# Recognition of TsaE by a nanobody

The target is TsaE from Gammaproteobacteria, a protein involved in making the tRNA modification threonylcarbamoyladenosine. The site spans a helix near its N terminus, the following loop and neighboring strands.

Target sequence: MKKYLPSTEATEQFGAALWTLLPEKGVIFLQGDLGMGKTTLVRGFLRASGFKGAVKSPTFTLVEEYTLGERKIFHFDLYRLNDPEELEWIGIRDYFEQNCLCFIEWAERGTGFLPQPELIISLTAEGLGRNIRFNTVSHD

Starting nanobody: QVQLQESGGGLVQAGGSLRLSCAASGNTSGIEVTGWYRQAPGKEREFVAGILGDFTSYADSVKGRFTISRDNAKNTVYLQMNSLKPEDTAVYYCAAYDDNSYRIYWGQGTQVTVSS

Co-folded model of the target and the binder:
């Protein structure tokens, strides 16, 4: 599936649409270069799910945590990861054991220490806007 | 504006089947994503299934039993529910994202009751 997003507002609103599409638990990889709108998608999703606080890029913090009632949403950005083994040192497996939906940017930096994603979402430039693509990953 | 109307709910014995419909009316040309949610008494609303073009997504509790589909000619999204269990008892809601208005619209819900 492929769709054109002409603006930041369109990207955020499509992020809100993901709330009607994504399950309550799982791992989602977000692909795209810096500035392609990955965090904007997550912001839209969180707003639609009822989160009212600020949504910040996890580029410098590695992870941002959002609590929605009994559920947790984790948003990782591995761009600044020097060695995938660092994920083990921070106890990354404990995050995936929770009842949570995880968005992971720059997942290739964590090769060998991340689970298989349920879905890969890719953002690429097209003219002045962005194309978004969905790829399903089967575990079975 | 977009209006959504669910139908097809009712009372069914465990092991039975129902087909829910979510009919969209109004300016439906921008409807991109449609999903089903359910809410049992005393519980939070939970995701059931979603559809975007050919991509479909399901909650783990319904995988293999429920199928979401779309008939573009009728502006209708269906939820085929097979092998129903008492735990599936809930009010079922549809929601649709409209790319023209950048809004999510909700239906009023349809009751599904599965008896033992």
């Amino acid at each position: 599936m492929k769709k054109y997003l002409p603006s930041t507002e369109a990207t955020e609103q499509f992020g809100a649409a993901l709330w009607t599409l994504l399950p309550e638990k799982g791992v989602i990889f977000l692909q795209g270069d810096l500035g392609m709108g990955k965090t904007t998608l997550v912001r839209g999703f969180l707003r639609a799910s009822g989160f009212k606080g600020a949504v910040k890029s996890p580029t410098f913090t590695l992870v941002e945590e959002y609590t929605l009632g009994e559920r947790k949403i984790f948003h990782f950005d591995l761009y600044r990861l020097n060695d995938p083994e660092e994920l083990e040192w921070i106890g990354i497996r404990d995050y995936f054991e929770q009842n949570c939906l995880c968005f992971i940017e720059w997942a290739e930096r964590g090769t060998g220490f991340l689970p298989q994603p349920e879905l890969i979402i890719s953002l690429t430039a097209e003219g002045l806007g962005r194309n978004i693509r969905f790829n399903t990953v089967s575990h079975d | 504006q977009v209006q959504l109307q669910e139908s097809g709910g009712g009372l069914v014995q465990a092991g039975g089947s129902l087909r829910l419909s979510c009919a969209a009316s109004g300016n439906t040309s921008g409807i991109e994503v449609t999903g089903w949610y359910r809410q049992a008494p005393g519980k939070e609303r939970e995701f059931v299934a979603g559809i975007l073009g050919d991509f479909t997504s399901y909650a783990d509790s319904v995988k293999g039993r429920f199928t979401i589909s779309r008939d573009n000619a009728k502006n209708t999204v269906y939820l085929q529910m097979n092998s129903l269990k008492p735990e599936d008892t809930a009010v079922y809601y549809c929601a649709a994202y409209d790319d023209n208005s950048y809004r999510i619209y909700w239906g009023q819900g349809t009751q599904v009751t599965v008896s033992s």

Residues are numbered sequentially along each chain, without antibody-specific numbering. All structures and binding outcomes here are computed, and none has been measured.

## Y58T

Binder Tyr58, in CDR2, only grazes target Pro23. Threonine is predicted to impair binding. The variant has no reliable pose, and so faint an original contact does not explain the loss.

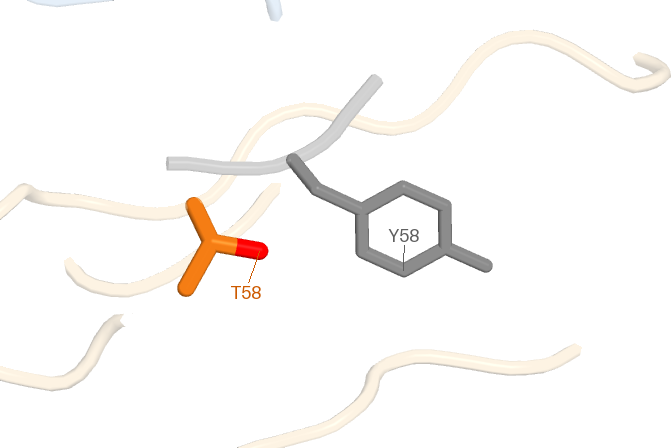
Y58T, with no target residue near enough to draw; close-ups show the old side chain gray, the new one orange and target residues blue. Here and below, any dashes link polar atoms that lie close in one sampled model; only those that persist from model to model count as bonds in the text.

## I51F

Binder Ile51, also in CDR2, brushes target Leu21. With phenylalanine, predicted affinity is much lower. The complex cannot be modelled with confidence; the ring may disturb the nanobody's own packing.

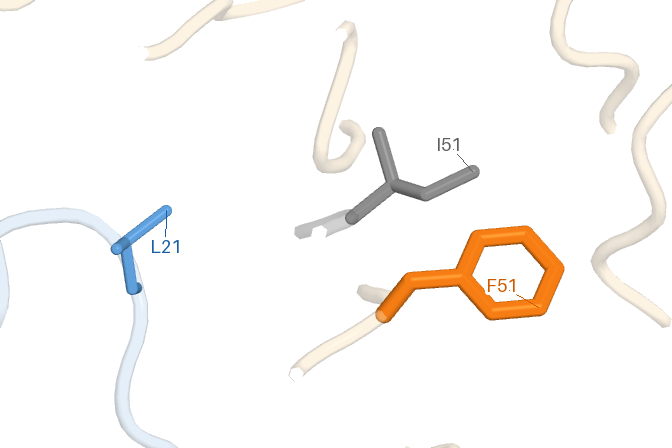
I51F beside target Leu21.

## L52S

Binder Leu52, in CDR2, rests against target Met1, Leu21 and Phe134. The serine variant scores far below the starting design. No dependable pose emerges, probably because a small polar side chain cannot cover this hydrophobic patch.

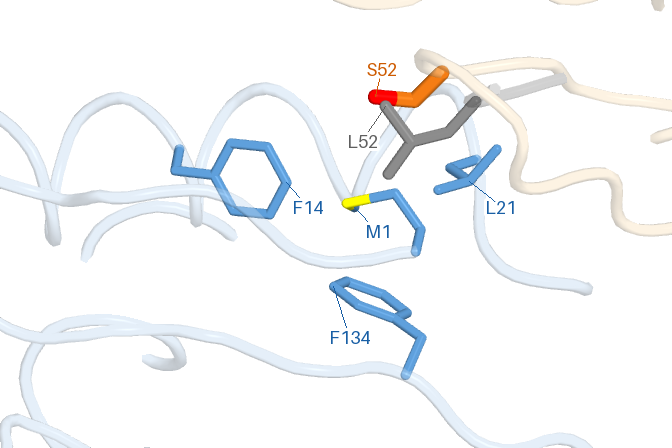
L52S with target Met1, Phe14, Leu21 and Phe134.

## S57H

Binder Ser57, in CDR2, hydrogen-bonds to the backbone of target Leu21. Histidine is predicted to impair binding. Its placement is uncertain, but a rigid ring may fit poorly where a small hydroxyl meets the main chain.

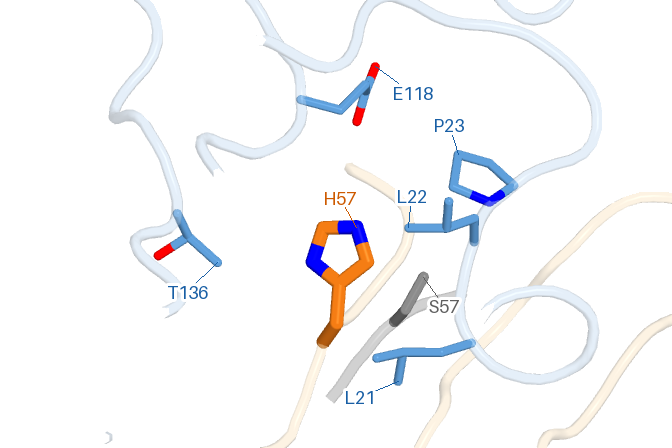
S57H with target Leu21, Leu22, Pro23, Glu118 and Thr136.

## S57W

Tryptophan replaces the same serine and its bond to the target backbone. Predicted affinity is far lower. Again the pose is unresolved, and the larger ring plausibly worsens the crowding.

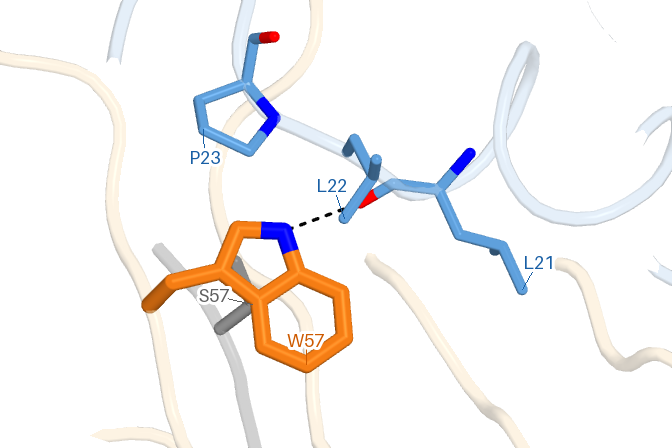
S57W with target Leu21, Leu22 and Pro23.

## G35L

Binder Gly35, in CDR1, makes marginal contact with target Thr20. Leucine is predicted to impair binding severely. No convincing complex forms, suggesting too little room for it against the helix.

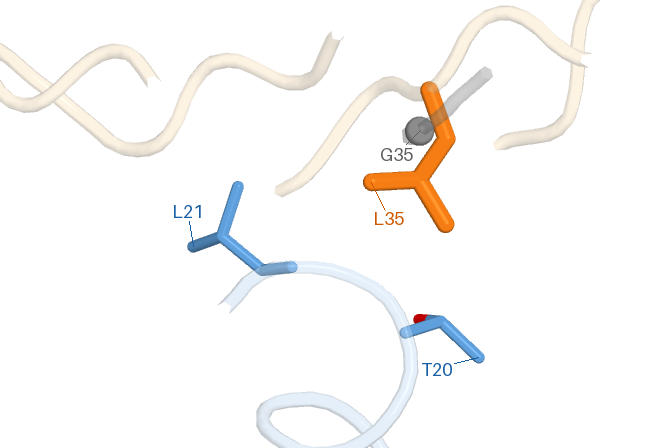
G35L with target Thr20 and Leu21.

## L52F

Phenylalanine replaces binder Leu52, which touches target Met1, Leu21 and Phe134. The variant scores above the starting design and becomes the best design so far.

The ring keeps those partners and also reaches target Lys3 and Phe14. Binder Val33 trades target Thr20 for Phe14, and binder Tyr102 gains target Glu9. Taken with the serine result, this suggests that the patch rewards a broad nonpolar surface.

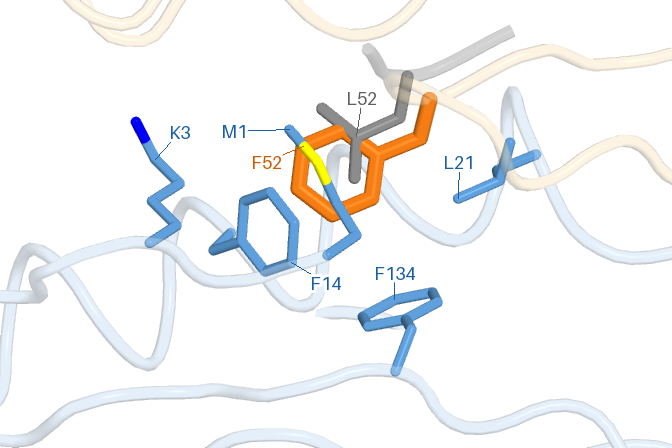
L52F with target Met1, Lys3, Phe14, Leu21 and Phe134.

## A95G

Binder Ala95, in CDR3, lightly touches target Thr20. Glycine leaves predicted affinity about the same and is not kept. It makes no consistent target contact, so the methyl group probably contributes little.

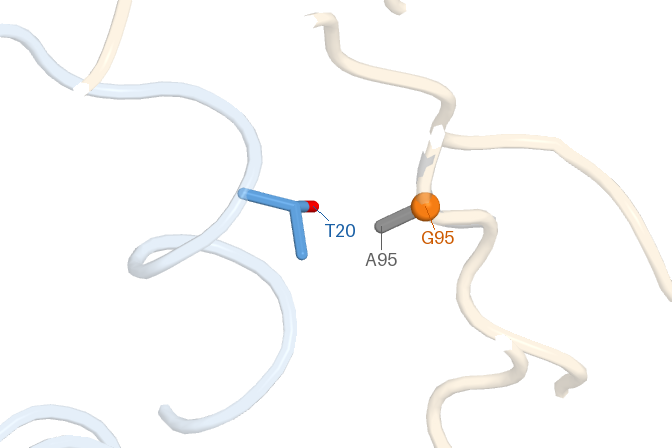
A95G beside target Thr20.

## S57R

Arginine replaces binder Ser57, still hydrogen-bonded to the backbone of target Leu21. It scores far below the best design so far. The pose is unreliable; a long, charged side chain may be hard to accommodate here, even with target Glu118 nearby.

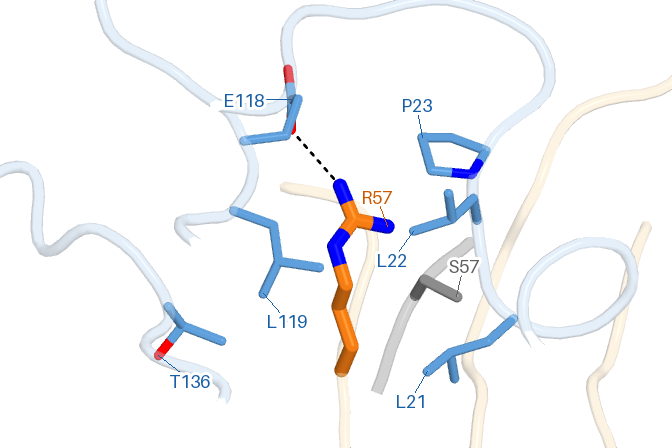
S57R with target Leu21, Leu22, Pro23, Glu118, Leu119 and Thr136.

## D54L

Binder Asp54, in CDR2, skims target Met1. With leucine, predicted affinity is lower. The contact stays marginal, binder Val33 loses target Phe14, and binder Glu44 nears the like-charged target Glu70. The substitution seems to add hydrophobic surface without burying it.

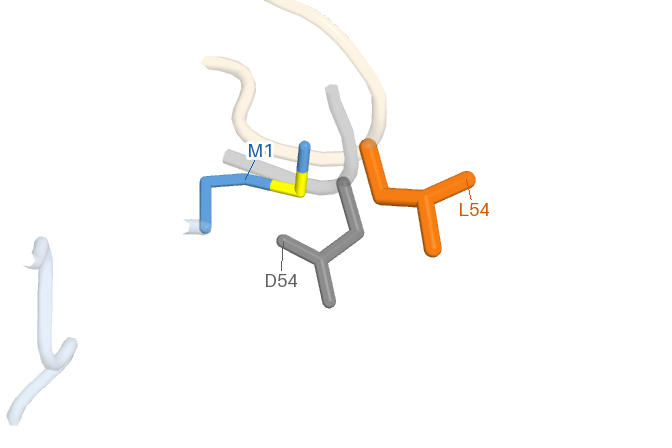
D54L beside target Met1.

## G50I

Binder Gly50, in CDR2, has only glancing contact with target Thr20 and Leu21. Isoleucine is predicted to improve binding and is carried forward with L52F.

Ile50 settles against target Leu21, and the pose shifts. Binder Tyr37 moves its hydrogen bond from the backbone of target Trp19 to that of Leu21, and leans on Leu21 instead of Thr20. Binder Glu32 loses its salt bridge to target Lys3, while binder Glu44 approaches target Glu24. Closer packing around Leu21 apparently outweighs these electrostatic costs.

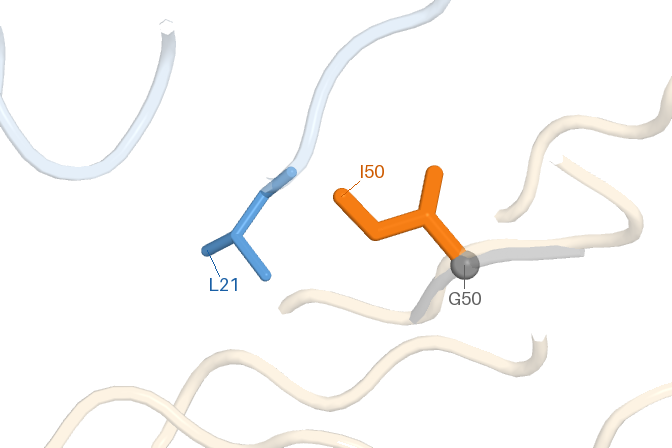
G50I beside target Leu21, with the old binder laid onto the new pose.

## Y102H

Binder Tyr102, in CDR3, lies along target Glu9, Ala10 and Gln13. Histidine scores below the best design so far. It touches and hydrogen-bonds to Gln13 but no longer reaches Glu9 or Ala10. At target Lys3, binder Glu32 regains its salt bridge while binder Asp99 loses packing. The new polar bonds seem not to repay the lost coverage.

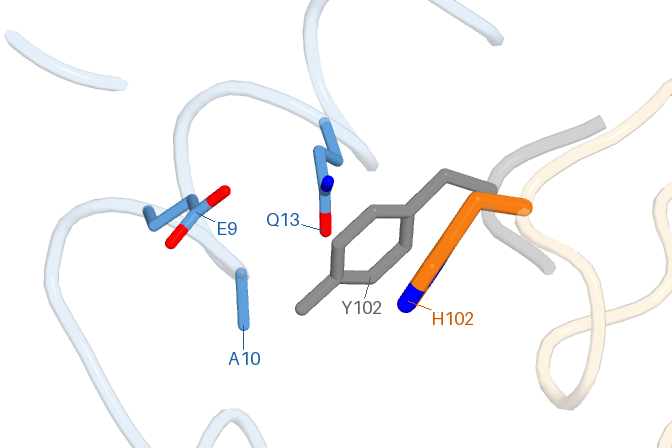
Y102H with target Glu9, Ala10 and Gln13.

## Y97R

Binder Tyr97, in CDR3, covers target Phe14 and Ala17. Arginine is predicted to impair binding greatly. No trustworthy pose is found, likely because a charge now faces a nonpolar stretch of helix.

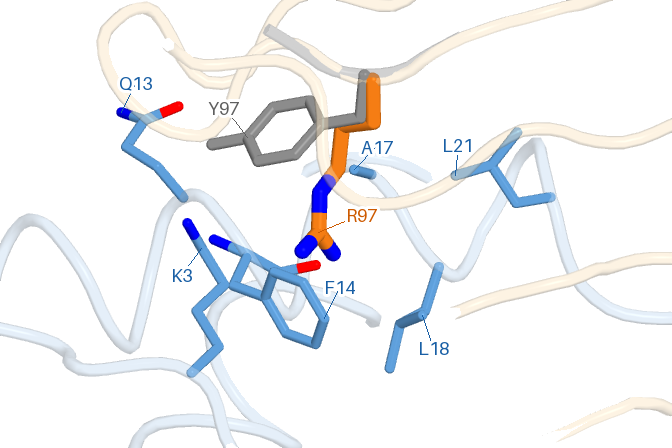
Y97R laid onto the earlier design's pose, with target Lys3, Gln13, Phe14, Ala17, Leu18 and Leu21.

## I104T

Binder Ile104, in CDR3, sits against target Ala17 and Thr20. With threonine, predicted affinity is much lower. Only the Thr20 contact remains. Binder Tyr102 also loses target Glu9 and Ala10, binder Asp99 loses packing against target Lys3, and binder Glu44 nears target Glu70. The larger, nonpolar isoleucine may hold all of CDR3 against the helix.

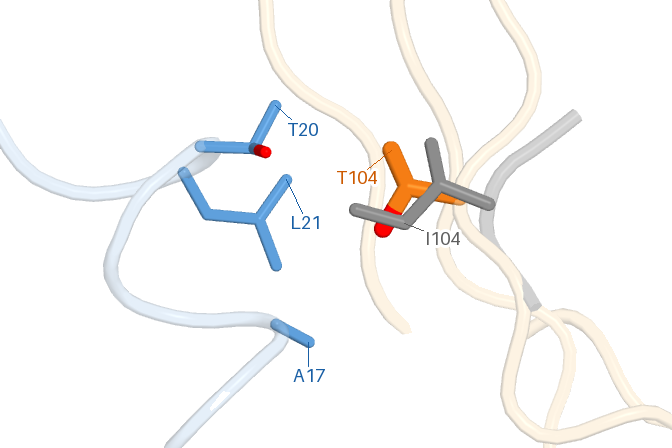
I104T with target Ala17, Thr20 and Leu21.

## S57L

In the shifted pose, binder Ser57 has no lasting target contact. Leucine is predicted to improve binding and joins L52F and G50I.

Leu57 meets target Pro23, although binder Asp99 loses packing against target Lys3. A medium aliphatic side chain plausibly suits the proline ring. Histidine, tryptophan and arginine were tried while the serine still had a hydrogen bond to lose, so the changed pose may matter as much as the chemistry.

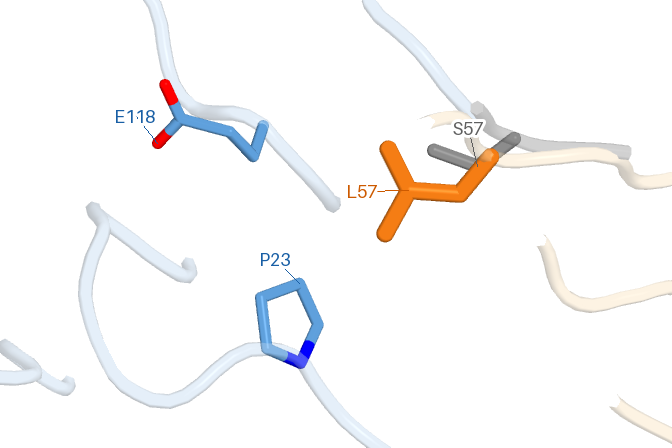
S57L with target Pro23 and Glu118.

## V33T

Binder Val33, in CDR1, contacts target Phe14 and Leu21. The threonine variant scores about level with the best design so far and is not adopted. It retains Leu21 but loses Phe14, suggesting that the similar branched shape suffices.

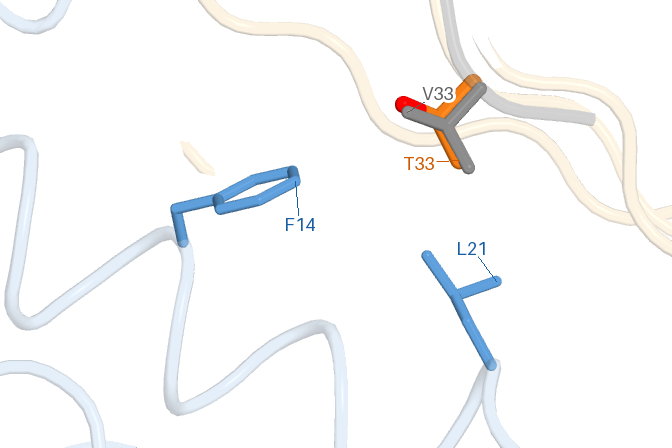
V33T with target Phe14 and Leu21.

## The resulting design

The best design overall carries G50I+L52F+S57L, all in CDR2. It has a confidently modelled interface and scores far above the starting nanobody.

Final sequence: QVQLQESGGGLVQAGGSLRLSCAASGNTSGIEVTGWYRQAPGKEREFVAIIFGDFTLYADSVKGRFTISRDNAKNTVYLQMNSLKPEDTAVYYCAAYDDNSYRIYWGQGTQVTVSS

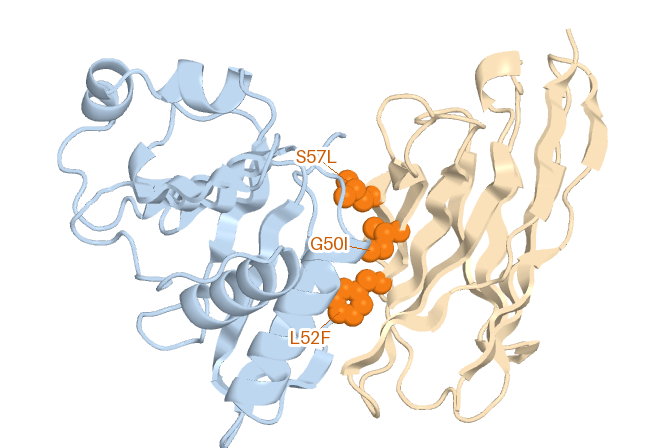
The whole final complex, with the target pale blue, the binder pale orange and side chains that differ from the start as orange spheres.

## What TsaE asks of a binder

The predictions favor broad, mostly nonpolar coverage. In CDR2, they favor an aromatic ring at position 52 against target Lys3, Phe14 and Phe134, and aliphatic side chains at 50 and 57 against target Leu21 and Pro23. In CDR3, they favor keeping Tyr97, Tyr102 and Ile104 along the target helix.

Other modelled contacts are untested by substitution: binder Phe55 on the target strands, framework Tyr37, Phe47 and Trp106 around the end of the helix, and the salt bridge from binder Asp99 to target Lys3.

Binder positions 33 and 95 tolerate the conservative changes tried. The predictions disfavor smaller polar residues at 52, 102 and 104, arginine at 97, and rings or arginine at 57, at least in the earlier pose. They also caution against treating a faint contact as free space: Gly50 gains from a larger side chain, but Gly35, Ile51, Asp54 and Tyr58 all fare better than their tested replacements.